# Side-chain swaps in a minibinder against an ABC transporter ATP-binding protein

The target is the ATP-binding protein of an ABC transporter, or one domain of it. Its site combines helices and loops, with nonpolar side chains alongside histidines and arginines.

Target sequence: MSGDIPILSTKGISKSFGGLQALIDVSFEVYRGEVFGIIGPNGSGKTTLINCITGFIKIDSGTVYFKEKNITGWKAHKIAHEGIARTFQIMRPYYSLPAYKNLIIPLWSPRARKIGGWRGGGKHGDRDTVAVDILEEIGFERDSKVPYKIASTLPTGYQKRLELARCIAVRPEIIFCDEVFSGLSMSEIAGMLPLIEKMKSDGITLIMIEHRLRELFRVADRVMALNFGEKIAEGEPFVVIEDKRVKEAYLGTEEV

Starting minibinder, 84 residues: DEEELKEALKEFLKEIFKELLDEAKAEKYAETVVKKILKDEDIRKEFKKLSESSDDSDLMEAIADDPDILHFVLYPIEEFLQKN

The two are predicted to dock like this:
Amino acid sequence: MSGDIPILSTKGISKSFGGLQALIDVSFEVYRGEVFGIIGPNGSGKTTLINCITGFIKIDSGTVYFKEKNITGWKAHKIAHEGIARTFQIMRPYYSLPAYKNLIIPLWSPRARKIGGWRGGGKHGDRDTVAVDILEEIGFERDSKVPYKIASTLPTGYQKRLELARCIAVRPEIIFCDEVFSGLSMSEIAGMLPLIEKMKSDGITLIMIEHRLRELFRVADRVMALNFGEKIAEGEPFVVIEDKRVKEAYLGTEEV
Amino acid sequence: DEEELKEALKEFLKEIFKELLDEAKAEKYAETVVKKILKDEDIRKEFKKLSESSDDSDLMEAIADDPDILHFVLYPIEEFLQKN
Repeated sequence: MSGDIPILSTKGISKSFGGLQALIDVSFEVYRGEVFGIIGPNGSGKTTLINCITGFIKIDSGTVYFKEKNITGWKAHKIAHEGIARTFQIMRPYYSLPAYKNLIIPLWSPRARKIGGWRGGGKHGDRDTVAVDILEEIGFERDSKVPYKIASTLPTGYQKRLELARCIAVRPEIIFCDEVFSGLSMSEIAGMLPLIEKMKSDGITLIMIEHRLRELFRVADRVMALNFGEKIAEGEPFVVIEDKRVKEAYLGTEEV
Repeated sequence: DEEELKEALKEFLKEIFKELLDEAKAEKYAETVVKKILKDEDIRKEFKKLSESSDDSDLMEAIADDPDILHFVLYPIEEFLQKN
């Protein structure tokens, strides 16, 4: 029915390391406003795929499109400038600085400044104000001291939210979330799910790698399963997890 | 010409460090990071091209708006902060 153009697509992405085929002919599409999950056992190629798409690893063959633009082979910082952000991209948060100060460098980025993240007026006050505004949207209470605490003193759930806030600060169209549920309690994840839904409703497309499948499936619209570098299934989360090939991939590994 | 580039980059870095830290540290840290950035010949070539395509009054703005700044300046600042 819809003639929508995908916001991200890959065609035949392949990558080898010294003869080991980490990715084999991986093709998929993600549509604007989706929460798209990438699942599979450890060693299935999930992280390599994201590294290839985001420009941290050079692909051997295939193409990557962002909207209608061929971004194959672009450097990571050029891809980031176009509006594709990633949690834990190059560096972790500066744990010796206050939480809100961790947004200052992303807010200095050319993309953030071009879109008006640091110009005065309305929601675009000085960068400190914008940083606290973003933190509030991701669940830091403005009238608490939490946005101003040294980042290393924050509970793990808040540190994960800080990573998302750093991505939001560059005004992305796509965020790659690399295991943002990892290390969190059920209560902490439950608190993050509404924030993920808000980012989606604000027009951000989310591509999420997770091992916590039950939690991922509470927010994901579609998922793709990888095994030994190949896409073995794609579709609605509960249909994909019941696919025989997917079930066998997880049974064939020790995911303990 | 190279001194002008160094001063423009230093002033850009000082503005960022003032927002992150305090005025006293901003000068020292900006000086340190400028030296590290300009040790790389490829980076110096890129910034020299930028300065030649801009008039002198706009050099700092041209540096700040360049999409390659993420790689050459902003990420090295983040790397420096992780170590200090």

Initially, binder helix 1 lies against target I104, I105 and W108, helix 4 meets target R113, and helix 5 reaches target H77, Y94, I105, P110 and R166. All structures and outcomes here are computed, and none has been confirmed by experiment. Each mutant is built on and compared with the baseline, the best design so far. Swaps always refer to binder residues.

## 1. F12->W/D66->N

The predicted effect of F12->W/D66->N is weaker binding. Position 12 in helix 1 rests against target W108 with either ring, and loop position 66 only grazes target P110 before and after. The contacts do not explain the loss, and neither swap is kept.

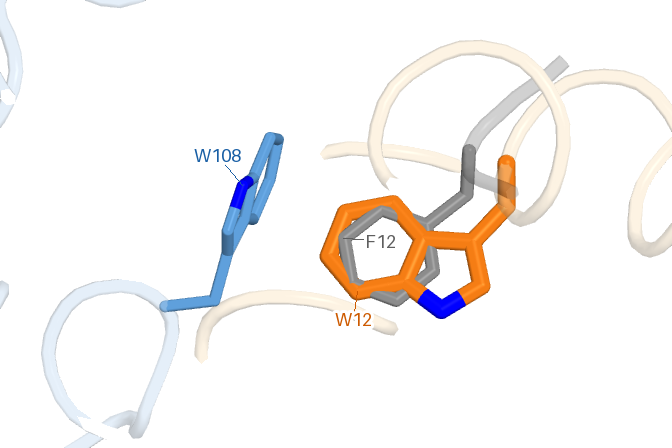
F12->W beside target W108, with the old side chain gray, the new one orange and the target blue. Dashes in these pictures mark polar contacts in a single prediction; the text counts only contacts that most of the models share.

## 2. L20->Q

L20->Q is predicted to make binding much weaker. Leucine in helix 1 sits against target I104 and I105, whereas the mutant cannot be placed reliably. A polar amide probably suits this greasy patch poorly, and leucine stays.

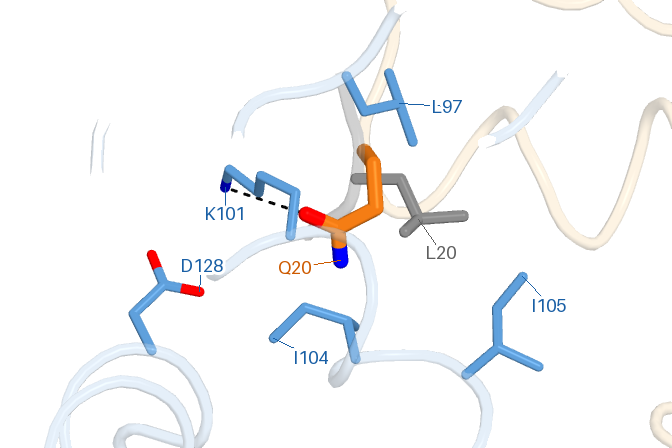
L20->Q with target L97, K101, I104 and I105.

## 3. H71->A/E78->V

The model estimates that H71->A/E78->V, both in helix 5, diminishes binding. Alanine still touches target H77. Valine, however, gives up glutamate's hydrogen bond to target Y94 and salt bridge to target R166, and only brushes target Y94 and I105. Losing these polar links is a plausible cause, though the swaps are not separated. The baseline stands.

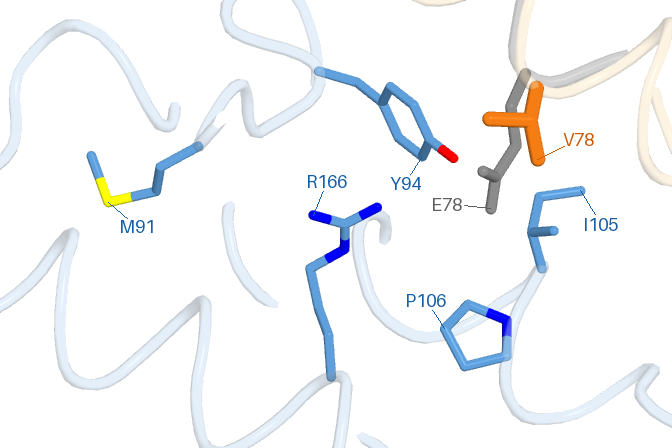
E78->V with target Y94, I105 and R166.

## 4. E78->D

The modeled complex suggests that E78->D tightens binding relative to the baseline. Aspartate keeps the hydrogen bond to target Y94 and the salt bridge to target R166 but leaves target I105, which binder L81 now meets. Binder L20 and P67 gain contact with target K101 and P110, respectively, while binder Q82 loses its hydrogen bond to the target R92 backbone. The shorter acid may let the helices settle better while preserving the charge pair. This mutant becomes the baseline.

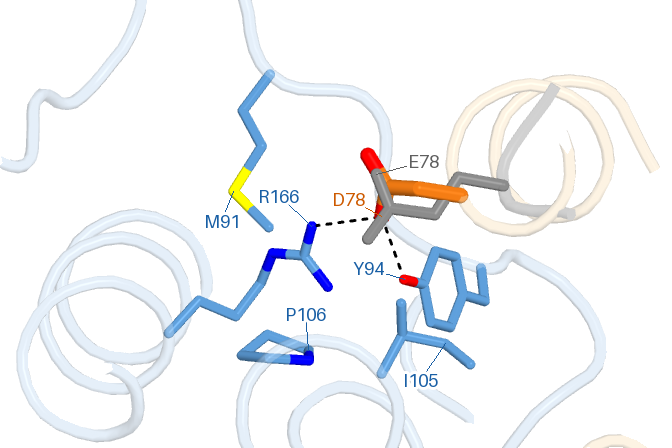
E78->D with target Y94, I105 and R166.

## 5. I16->L/L20->M

Predicted affinity after I16->L/L20->M stands about level with the baseline. In helix 1, L16 keeps target W108 and adds target I105, while M20 covers the same target residues as leucine: L97, K101, I104 and I105. This patch seems to tolerate nonpolar side chains of similar size. The swaps are not carried forward.

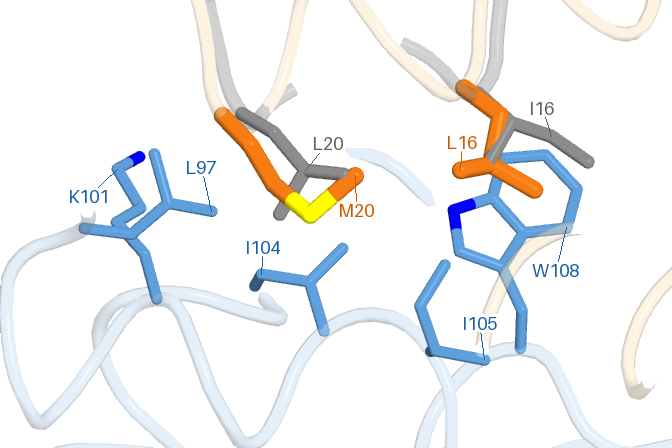
I16->L and L20->M with target L97, K101, I104, I105 and W108.

## 6. A64->N/L81->M

Modeling A64->N/L81->M suggests better binding. In helix 4, asparagine retains the backbone hydrogen bond to target R113 and adds one through its side chain. In helix 5, methionine stays against target Y94 and trades target I105 for L97. Binder Y75 and D78 pick up target H77 and I105, respectively, while binder F12 and P67 ease away from target W108 and H81. The amide, the flexible methionine or both could be responsible, and both enter the baseline.

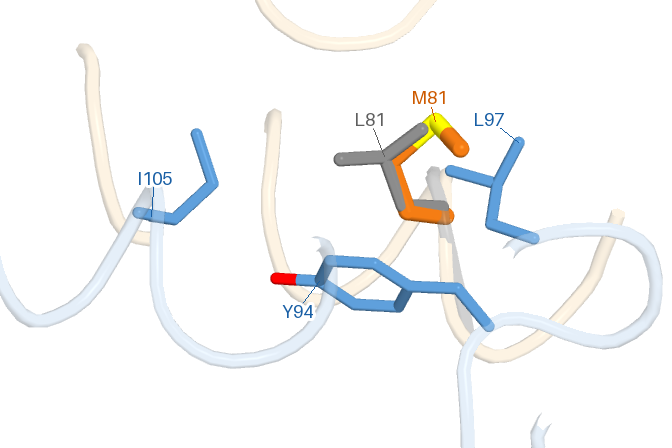
L81->M with target Y94, L97 and I105.

## 7. D56->A/F72->Y

D56->A/F72->Y is predicted to weaken binding. Position 56 in helix 4 has no lasting target contact in either form, and position 72 in helix 5 loses its contact with target H77. That loss or the removed charge may matter. Neither swap is kept.

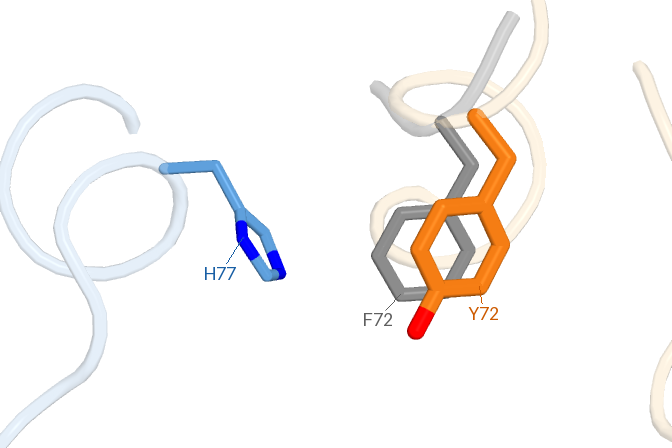
F72->Y beside target H77.

## 8. L70->S/Y75->M

L70->S/Y75->M, both in helix 5, makes computed binding far weaker. Serine still meets target P110 and adds a hydrogen bond to target R113, but methionine loses tyrosine's contact with target H77. Binder L20 and L74 also part from target K101 and I105, respectively. The new hydrogen bond apparently cannot make up for the lost packing, and the baseline holds.

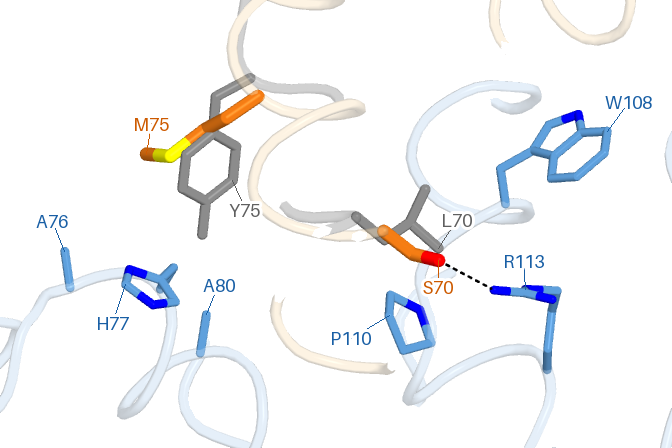
L70->S and Y75->M with target H77, P110 and R113.

## 9. S57->D/K83->Q

The model estimates that S57->D/K83->Q reduces binding. Position 57 in helix 4 stays out of steady contact, and position 83 in helix 5 gains only a faint touch on target R92. Both swaps make the binder more negative and contacts shift elsewhere, but no clear cause emerges. Both are dropped.

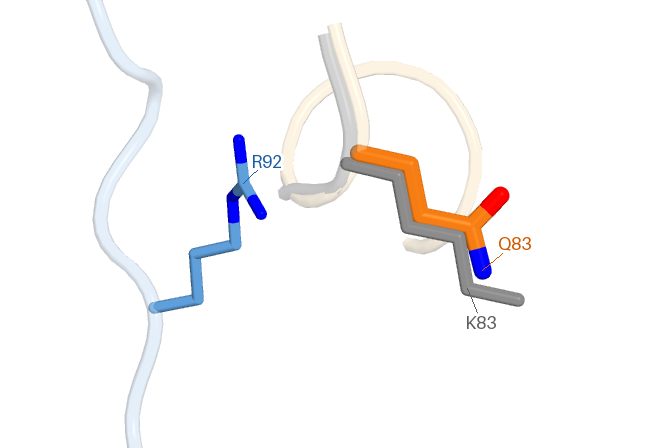
K83->Q beside target R92.

## 10. N64->M

The modeled complex suggests that N64->M loosens binding greatly. Methionine lies against target W108 and R113 and keeps the backbone hydrogen bond, but asparagine's side-chain bond to target R113 is gone. Binder D65 gains a salt bridge to that arginine, while binder P67 and D78 lose target P110 and I105. A long nonpolar chain may both forfeit a polar link and unsettle helix 5. Asparagine stays.

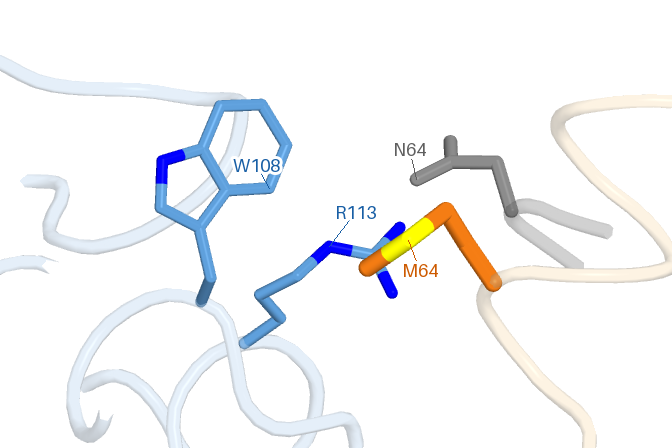
N64->M with target W108 and R113.

## 11. Y75->M

Predicted affinity after Y75->M alone falls below the baseline. Contact with target H77 disappears, suggesting that a flat ring suits the histidine better than a flexible chain, and tyrosine is retained. The drop is smaller than in mutant 8, which implies that L70->S adds a cost there.

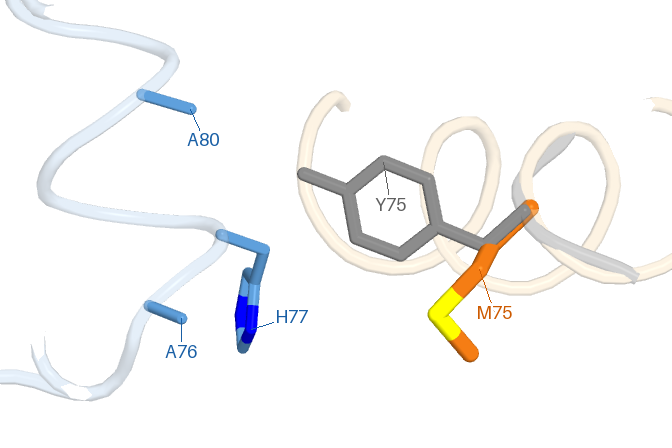
Y75->M with target A76, H77 and A80.

## 12. H71->T/F72->Y

Modeling H71->T/F72->Y points to poorer binding. Both helix 5 positions still touch target H77, but threonine lacks histidine's reach to target P110. F72->Y also appears in mutant 7, where it loses target H77, so that contact cannot explain both results. Neither swap is isolated, and neither is kept.

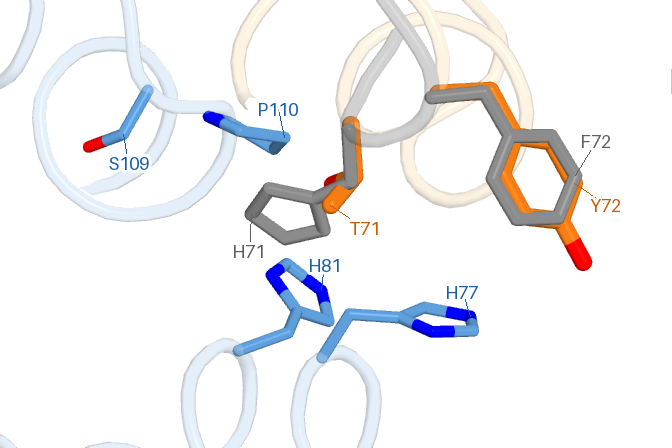
H71->T and F72->Y with target H77, H81 and P110.

## 13. L74->Y

The predicted result of L74->Y is much weaker binding. Leucine in helix 5 spans target I105 and W108, whereas tyrosine holds only I105. Binder L20, P67 and Y75 also lose contacts, although helix 1 gains others. The larger, more polar ring probably fits poorly and shifts the interface. Leucine remains.

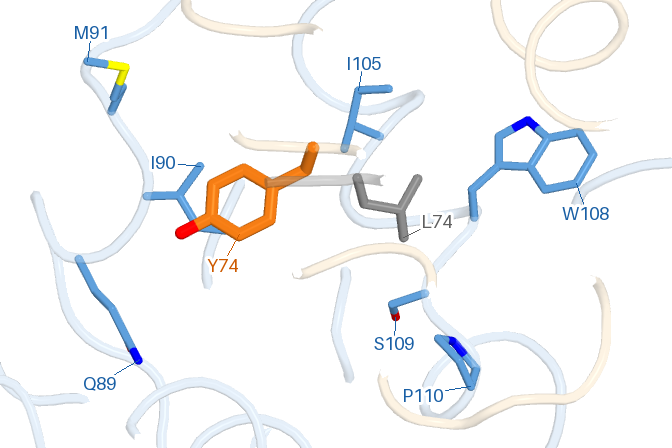
L74->Y with target I105, W108, S109 and P110.

## 14. K39->E/I77->M

K39->E/I77->M is predicted to make binding far weaker. The binder docks differently, and M77 in helix 5 merely skims target L97, where isoleucine rested on target I105. Position 39 in helix 2 has no stable target contact either way. Isoleucine's branched shape may help seat the helix, but an indirect effect of the charge reversal cannot be excluded. The baseline is unchanged.

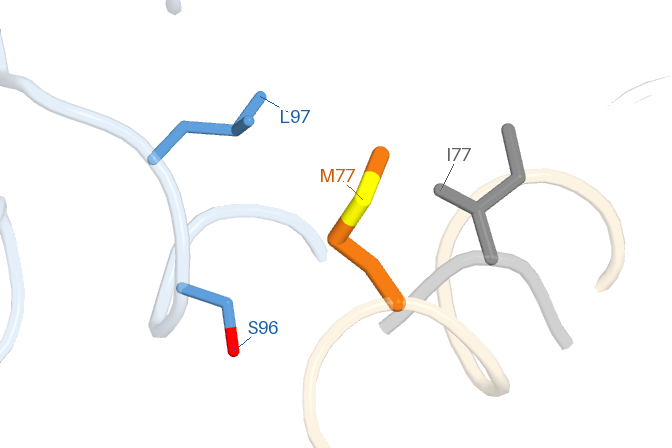
I77->M near target S96 and L97, with the old binder laid onto the new pose.

## 15. F12->T

By the model's estimate, F12->T diminishes binding. Phenylalanine only grazes target W108 in this baseline, and threonine loses even that. Among other shifts, binder N64 loses its side-chain hydrogen bond to target R113. The ring may chiefly support the binder's own shape, and it stays.

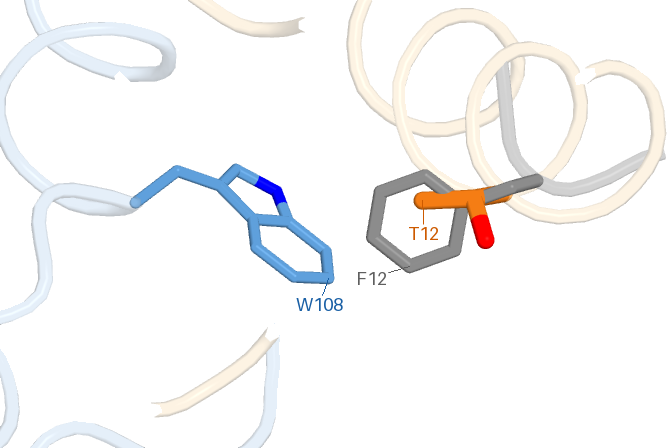
F12->T beside target W108.

## 16. D1->H/Y75->M

The modeled complex indicates that D1->H/Y75->M loosens binding. The terminal residue makes no lasting target contact in either form, and methionine again loses target H77. Given mutant 11, Y75->M is probably enough to explain the decline. Both swaps are discarded.

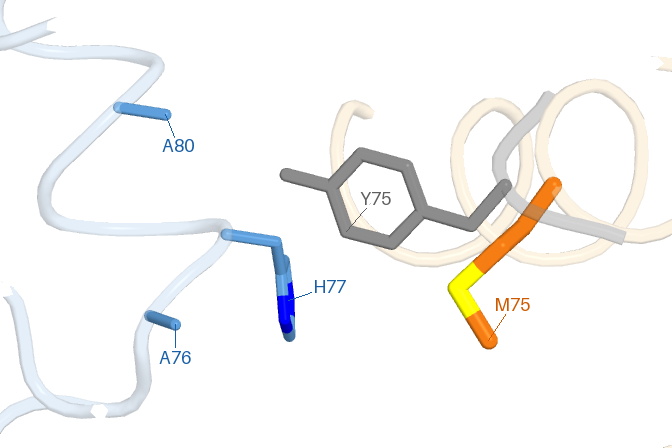
Y75->M with target A76, H77 and A80.

## 17. I16->Y

Computed affinity after I16->Y lies far below the baseline. Tyrosine still meets target W108, but binder E19 now sits near the like-charged target D128, and binder L20, P67 and D78 each lose a contact, despite some gains in helix 5. The bulky ring may displace helix 1, so isoleucine is retained.

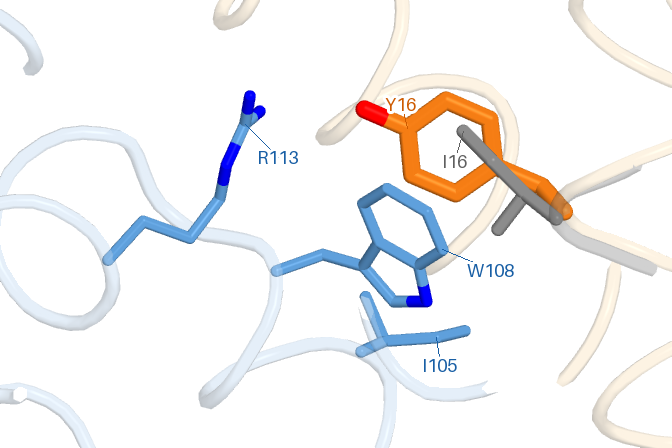
I16->Y with target I105, W108 and R113.

## 18. I16->W/D78->V

Modeling I16->W/D78->V suggests much poorer binding. No dependable placement emerges, so the new contacts are unknown. The mutant enlarges the side chain facing target W108 and removes the acid that engages target Y94 and R166. Mutants 17 and 3 make either a plausible cause, and neither swap is kept.

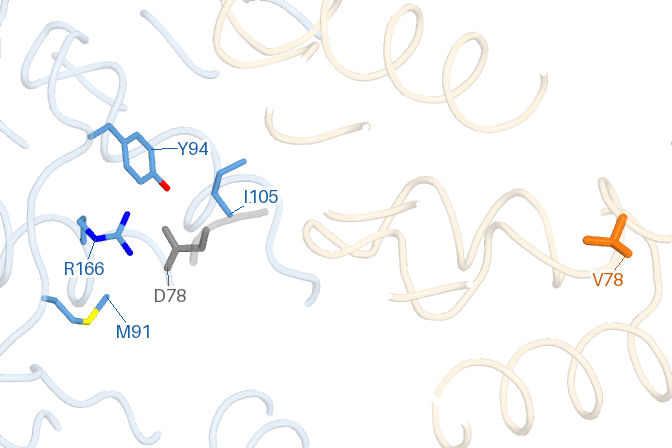
D78->V with target Y94, I105 and R166, with the mutant laid onto the earlier design's pose.

## The final design and what the target favors

The best design is mutant 6, carrying A64->N/E78->D/L81->M. It is predicted to bind far better than the start, and its interface is modeled with confidence.

Final sequence: DEEELKEALKEFLKEIFKELLDEAKAEKYAETVVKKILKDEDIRKEFKKLSESSDDSDLMEAINDDPDILHFVLYPIDEFMQKN

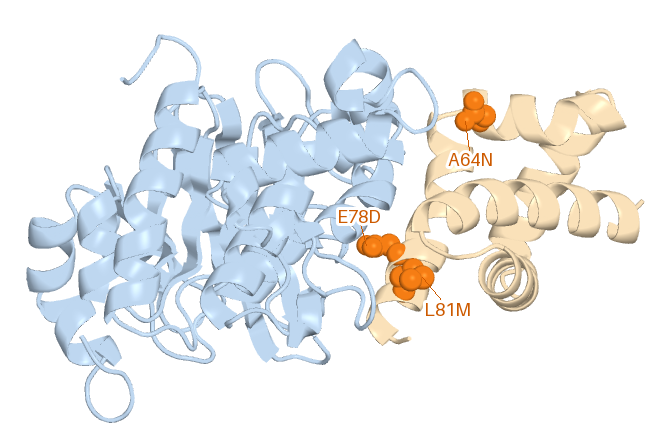
The whole final complex, with the target pale blue, the binder pale orange and side chains that differ from the start as orange spheres.

The predictions favor medium-sized aliphatic side chains at binder positions 16, 20, 74 and 77, covering the patch around target I104, I105 and W108. Beside this patch they favor short polar partners: aspartate at 78 for target Y94 and R166, and asparagine at 64 for target R113. The asparagine's gain is seen only together with methionine at 81, which lies against target Y94 and L97. Binder E19, never varied, links to target K101, W108 and R127.

The predictions also favor keeping binder L70, H71, F72 and Y75 around target P110 and H77, and binder F12 despite its faint contact. They disfavor large aromatic rings at 16 and 74, glutamine at 20, and methionine at 64 or 75. On the evidence of paired swaps, serine at 70 and valine at 78 are also best avoided.